Our target is an Hcp family type VI secretion system effector from Aquincola.

Target sequence: MAKGDMHLRIEGKSTGAIRGESNVASHIGEIEVKEWSWGMAAASGLGGAGTASRAALSELRLTKGVDSASTALMAVMRNNEQIKKAVLSVRKSGGAPAIDYLQVTIERGRITAFDIGTESPDSPVLVERIAIAFEKIDVTYSAQDEKGAKKAASSFSAEITG

Starting binder: SDAEVDRLLDMIEAKLRQAIEDRDADEFIILREGGENLRFYFRLNRRQRRRLDRLEREIERAIREERRRRAQ

Modelled complex:
């Protein structure tokens, strides 16, 4: 398991940059992320409706340790402050070169859940679990091309209107 | 803190020196991003800002030199 493979850069509309404690060279000052998830789901017609529904977008969910960003994030949620932008960056585990291959960017977000507790019943390690709703998401994949240096990027974008 | 910024600048400089010796072009990009983040997240005093400015120039020069060598 390689520490420092996932990072969050997050900026509140009023608070500005919310600094974490990473000293990974390309992510200095960002929040180290332990786990994250995001997805889309459409209801199946198999239960009787017969028609797949349009995909619903989940919130971005993250798990982080307690760090210098913790109290700022508590305040952002308590004050219902808009998250101007957040960028989740993922690099290859233990790899060289340590270049990010996946970035998830959300815009115009809001923290909808903040939980702090121990990681598991048998662990003294504290974790925070955060859910962020958003109006816009971009997912970018960047190939690391060792054979031709062409870094083709591909992306997905979705925006929630109204 | 001033001491924390100085430690991060020391790290960037040490990694840059090693990357130049190793001709590790990918590391130059990583270090450029690190410098941008240092400027974004931390308050730098005048000495620290001048030091970062110098490191950023060295990084950009290293990137240009590696591009020229690969174009030959």
């Amino acid at each position: 398991m390689a520490k420092g493979d996932m990072h969050l850069r997050i900026e509140g509309k009023s608070t500005g940059a919310i600094r974490g404690e990473s000293n990974v060279a390309s992510h200095i000052g960002e929040i180290e992320v332990k786990e994250w998830s995001w997805g889309m789901a459409a209801a199946s017609g198999l239960g009787g409706a017969g028609t797949a529904s349009r995909a619903a977008l989940s919130e971005l969910r993250l798990t982080k340790g307690v760090d210098s960003a913790s109290t700022a994030l508590m305040a952002v949620m308590r004050n219902n402050e808009q998250i101007k932008k957040a960028v989740l960056s993922v690099r290859k585990s233990g790899g060289a070169p340590a270049i990010d291959y996946l970035q998830v960017t959300i815009e115009r977000g809001r923290i909808t859940a903040f939980d702090i507790g121990t990681e598991s019943p048998d662990s003294p390690v504290l974790v925070e679990r955060i859910a962020i709703a958003f109006e816009k998401i971009d997912v970018t994949y960047s190939a690391q091309d060792e054979k031709g240096a062409k870094k083709a990027a591909s992306s997905f974008s979705a925006e929630i209107t109204g | 803190s001033d001491a924390e910024v100085d430690r991060l600048l020391d790290m960037i400089e040490a990694k840059l020196r090693q990357a130049i010796e190793d001709r590790d072009a990918d590391e130059f990009i990583i270090l450029r991003e690190g410098g941008e983040n240092l400027r974004f997240y931390f308050r730098l005093n005048r000495r620290q800002r001048r030091r970062l400015d110098r490191l950023e120039r060295e990084i950009e020069r290293a990137i240009r030199e590696e591009r020229r060598r690969r174009a030959q």

Every structure and every change in binding we discuss is a computed prediction, and none has been observed experimentally.

## Round 1: I12D and Y41L

Assuming the binder acquires I12D and Y41L, the predicted complex is far less stable. In the starting design, our baseline, Ile12 on the first helix rests against the target's Ile28. Tyr41 on the second covers the target's Ala17, Arg19, Ile28, Gly29 and Glu30. The variant has no reliable placement. A charge beside Ile28 and the loss of a ring could both hurt, but we cannot yet separate them.

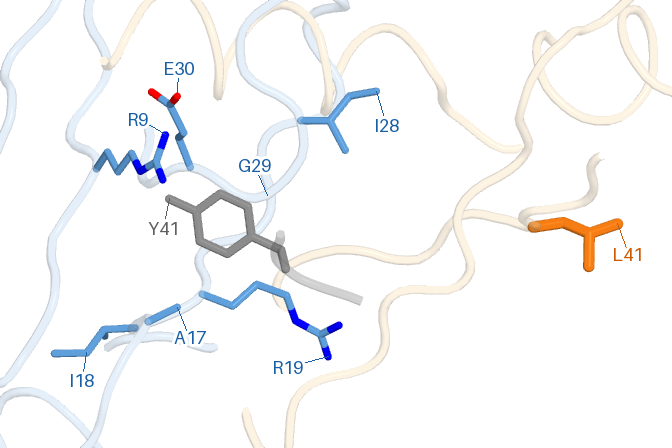
Y41L laid onto the baseline's pose near target Ala17, Arg19 and Ile28 to Glu30, with the old side chain gray, the new one orange and target residues blue. Only one of the repeated predictions is pictured each time, with dashes for its possible hydrogen bonds; the text counts only contacts that most of the models share.

## Round 2: Y41L

Carrying Y41L alone, the binder is expected to attach less firmly. Leucine keeps the target's Arg19 and Gly29 but gives up Ala17, Ile28 and Glu30, while binder Phe42 picks up Gly29. Leucine probably cannot span this surface as a flat ring does. The drop is milder than in round 1, so I12D seems to add harm of its own.

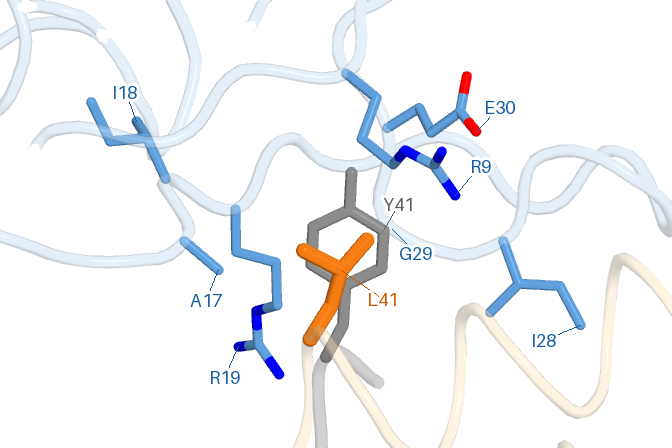
Y41L amid target Ala17, Arg19, Ile28, Gly29 and Glu30.

## Round 3: F40V

With F40V, predicted binding stays about where it is. Phe40, on the binder's second helix, lies against the target's Arg9 and Ala17. Valine only grazes Ala17, and binder Tyr41 loses touch with target Ile28. Apparently this ring is dispensable, but with nothing gained we keep the baseline.

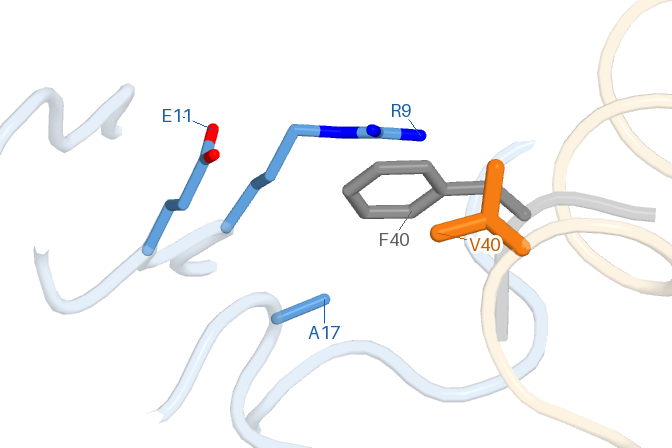
F40V beside target Arg9, Glu11 and Ala17.

## Round 4: F40N

Give the binder F40N, and the modelled complex becomes much less stable. Where phenylalanine meets the target's Arg9 and Ala17, asparagine leaves us without a trustworthy arrangement. Since valine is tolerated, smaller size alone is an unlikely cause. The position may need a nonpolar side chain, and asparagine is also a poor helix former.

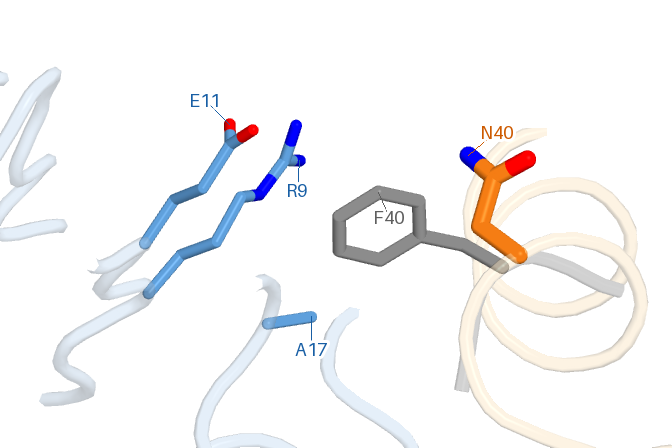
F40N beside target Arg9, Glu11 and Ala17.

## Round 5: L38T and F40L

Carrying L38T and F40L, the binder is predicted to hold on far less firmly. In the baseline, Leu38 on the second helix just brushes target Ile28, and Phe40 meets target Arg9 and Ala17. The variant finds no dependable fit. Threonine might unsettle the helix, but neither substitution is tested alone, so we cannot assign the loss.

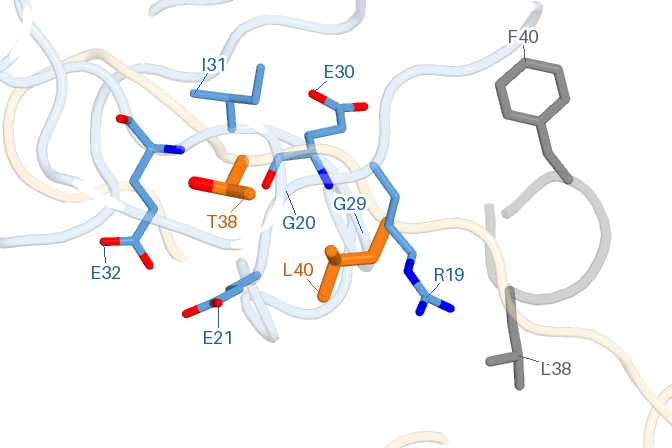
F40L and L38T laid onto the baseline's pose, with target Arg19 to Glu21 and Gly29 to Glu32.

## Round 6: K15Q and F42M

What happens with K15Q and F42M is that predicted binding goes down. On the binder's first helix, Lys15 leans on target Ala25, which glutamine hardly reaches. In the binder's loop, methionine takes over Phe42's contact with target Arg19. Binder Glu4 gains a salt bridge to Arg19, and binder Asn37 meets target His27. Even so, the pair loses ground, and either substitution could be responsible.

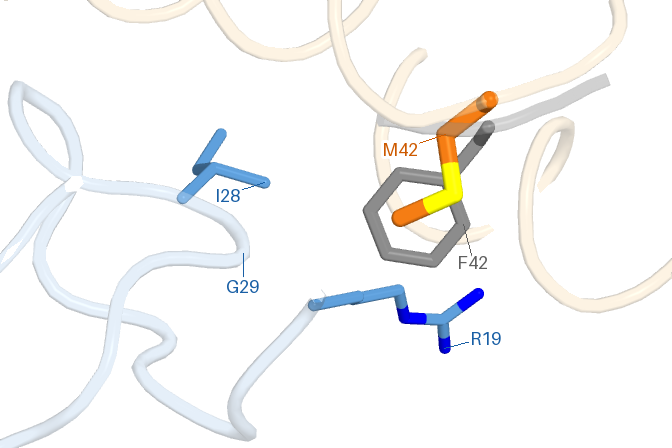
F42M near target Arg19, Ile28 and Gly29.

## Round 7: L8H and E33K

Once the binder acquires L8H and E33K, the computed complex is more stable. On the first helix, His8 sits against target Ile28 just as leucine does. On the second, Lys33 keeps glutamate's contact with target Ser26, and adds a hydrogen bond to target His27 and a salt bridge to target Asp100. Binder Met11 also reaches target Ala25.

A positive charge plausibly suits this acidic neighborhood, though the substitutions come together and share the credit. We carry both into the new baseline.

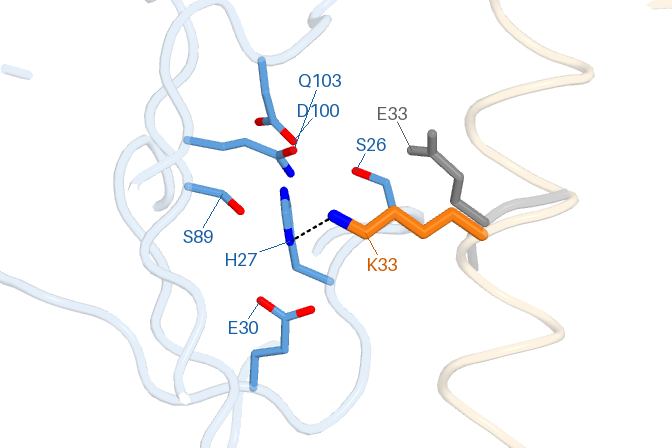
E33K among target Ser26, His27, Glu30 and Asp100.

## Round 8: Y41R

With Y41R, the binder is expected to attach much less firmly. Tyrosine's broad contact, from the target's Ala17 and Arg19 across to Glu30, gives way to no convincing complex. Arginine brings a flexible chain and a positive charge next to Arg19, probably a poor replacement for an aromatic ring.

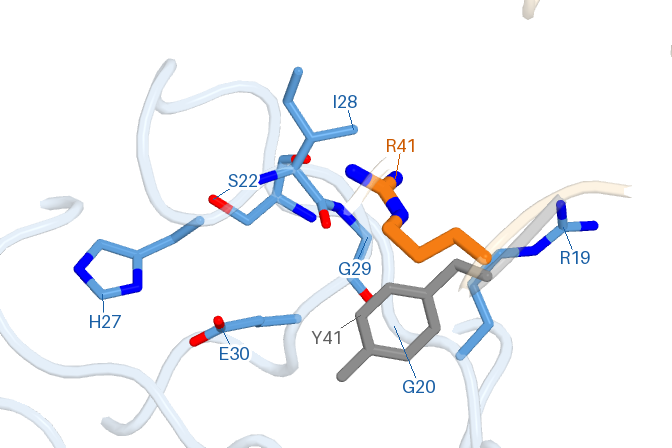
Y41R laid onto the baseline's pose, near target Arg19 and His27 to Glu30.

## Round 9: N37Q

Make the substitution N37Q, and predicted binding falls. Asn37, on the binder's second helix, nestles against target Ile28 and hydrogen bonds to its backbone and to target Glu30. Glutamine preserves all this and also touches target His27, while binder Ile30 loses target Ala25. Perhaps the longer side chain nudges the helix out of place. We stay with asparagine.

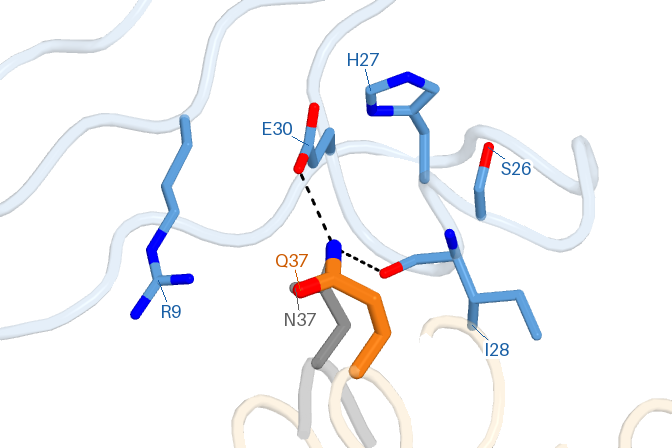
N37Q beside target His27, Ile28 and Glu30.

## Round 10: K15M

If the binder takes on K15M, the modelled complex is about as stable as before. Methionine rests on target Ala25 as lysine does, which suggests the contact relies on the nonpolar stem more than the charge. The baseline keeps Lys15.

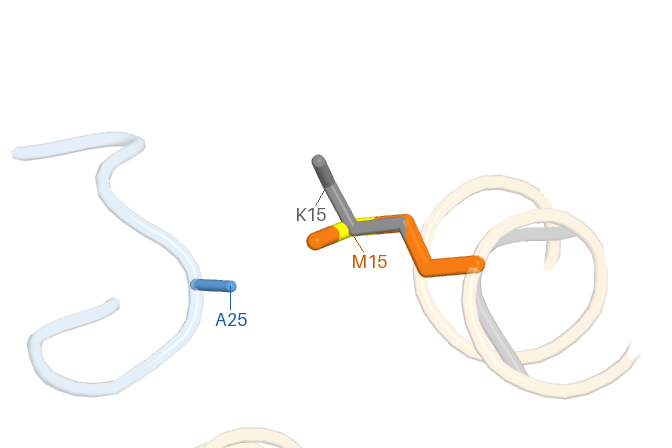
K15M next to target Ala25.

## Round 11: Y41D

Carrying Y41D, the binder has a far weaker predicted hold. We might imagine aspartate pairing with target Arg19, but no credible bound structure emerges. It is short, cannot cover tyrosine's footprint, and would put a negative charge near target Glu30. With both charges faring badly here, the site seems to prefer a broad, neutral surface.

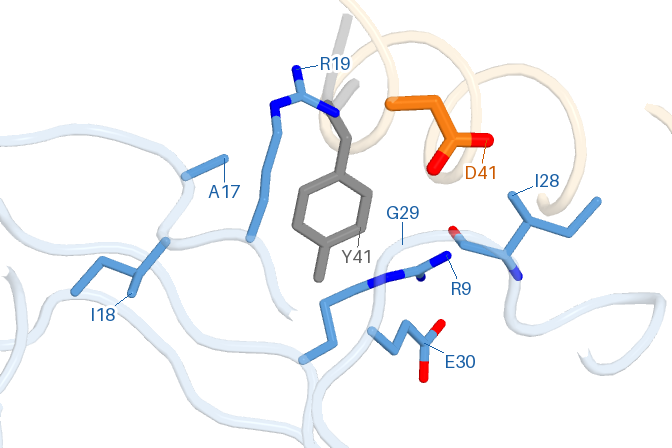
Y41D amid target Ala17, Arg19, Ile28, Gly29 and Glu30.

## Round 12: I12Y

With I12Y, computed binding goes down. Isoleucine sits against target Ile28, whereas tyrosine makes no lasting contact with the target. Neighboring Met11 on the binder loses both Ala25 and Ile28, despite a salt bridge gained between binder Glu4 and target Arg19. The ring may be too bulky for this snug nonpolar cluster, and Ile12 stays.

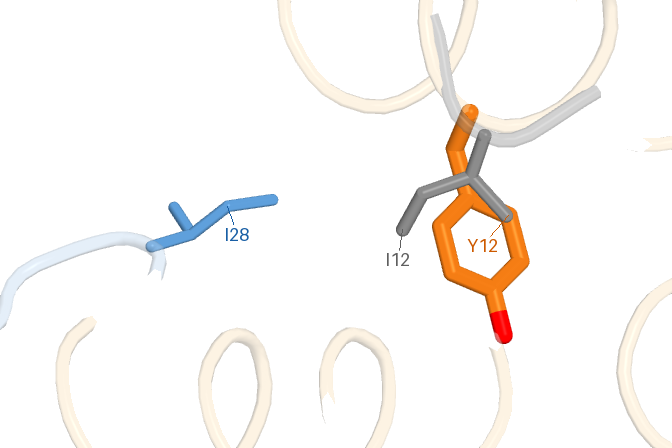
I12Y next to target Ile28.

## Round 13: F42M

Assuming the binder acquires F42M, this time alone, the predicted complex is less stable. Methionine still touches target Arg19. The binder even gains contacts, with Glu4 forming a salt bridge to Arg19 and His8 meeting target Asn23. Those contacts do not explain the loss, though an aromatic face may suit arginine better than a flexible chain does. F42M could therefore account for the decline in round 6, although the baseline differs.

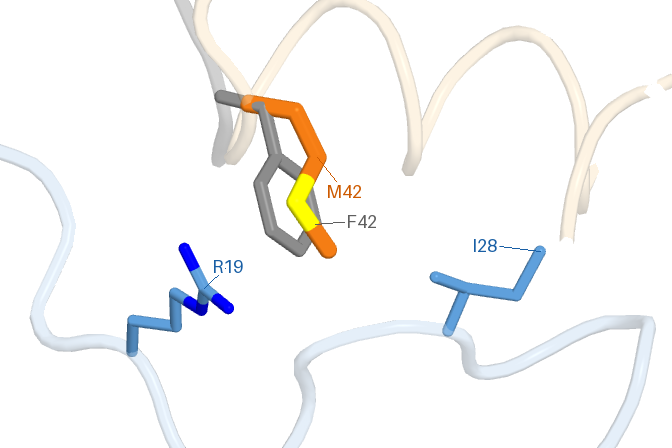
F42M near target Arg19 and Ile28.

## Round 14: F42I

Carrying F42I, the binder is predicted to attach far less firmly. Phenylalanine lies against target Arg19, but with isoleucine the binder has no well-defined position. Taken with methionine, this suggests that being hydrophobic is not enough. Branching close to the backbone may also be awkward in this binder loop.

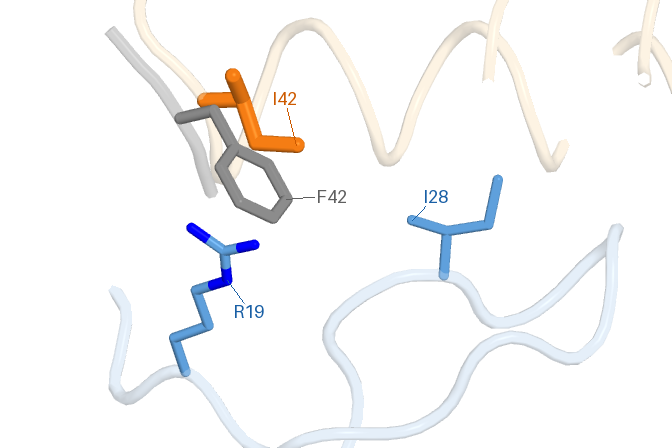
F42I near target Arg19 and Ile28.

## Round 15: Y41F

What happens with Y41F is that predicted binding goes up. Phenylalanine retains the target's Ala17, Arg19, Gly29 and Glu30, and touches Ile18 in place of Ile28. Unlike leucine, arginine and aspartate, it preserves the ring. Removing the hydroxyl may let that ring settle closer, or avoid burying a polar group. Y41F joins the baseline.

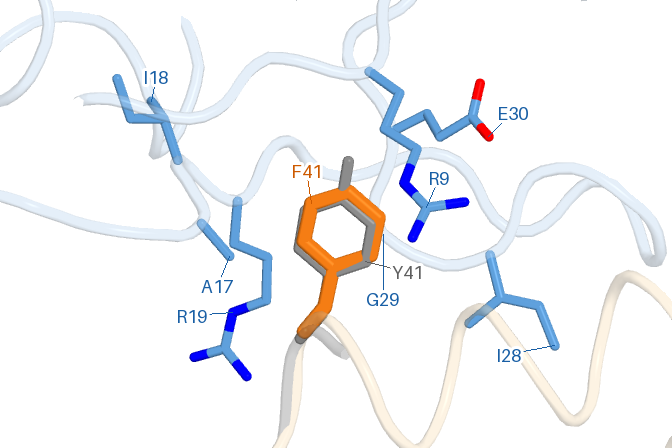
Y41F amid target Ala17 to Arg19 and Ile28 to Glu30.

## Round 16: I30A

Give the binder I30A, and the modelled complex is more stable. Ile30, on the second helix, presses against the target's Ala25, Ser26 and Ala98, which alanine only skims. Lighter contact does not itself explain a gain. Alanine may relieve crowding, and it generally favors a helix. We keep it.

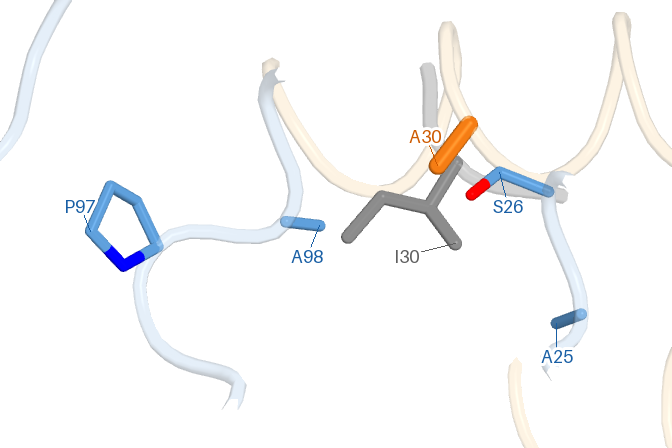
I30A beside target Ala25, Ser26, Pro97 and Ala98.

## What this target wants

The best design carries L8H, I30A, E33K and Y41F. Its predicted binding is far better than the starting binder's, and its interface is modelled with confidence.

Final binder: SDAEVDRHLDMIEAKLRQAIEDRDADEFIALRKGGENLRFFFRLNRRQRRRLDRLEREIERAIREERRRRAQ

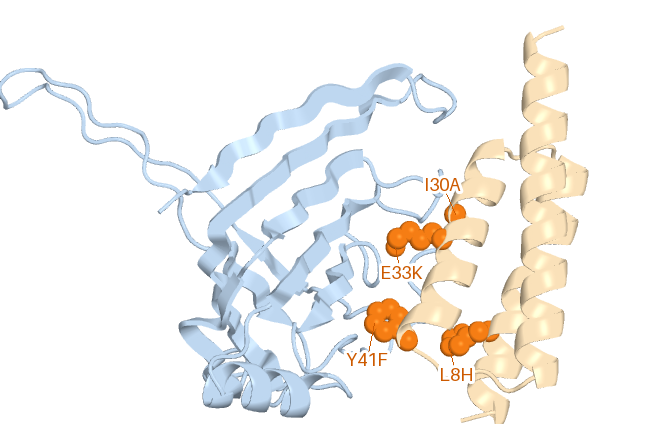
The final complex, with the target pale blue, the binder pale orange and side chains that differ from the start as orange spheres.

The predictions favor a binder that grips the target's loops around Arg19 and Ile28. At binder positions 41 and 42, they favor phenylalanine. Leucine and especially charged residues do poorly at 41, as do methionine and especially isoleucine at 42.

Target Ile28 is surrounded by the binder's His8, Met11, Ile12 and Leu38, and position 12 appears to need a compact nonpolar residue. Binder Asn37 supplies hydrogen bonds to the Ile28 backbone and target Glu30, and does better than the longer glutamine. Binder Lys33, introduced alongside His8, hydrogen bonds to target Ser26 and His27, and in the final model its salt bridge is to target Glu30.

Elsewhere on the binder, the predictions favor a small side chain at 30, accept lysine or methionine at 15, and tolerate phenylalanine or valine at 40, where asparagine is best avoided. Throughout, they favor side chains whose shape suits the surface, and extra contacts alone are no promise of a better design.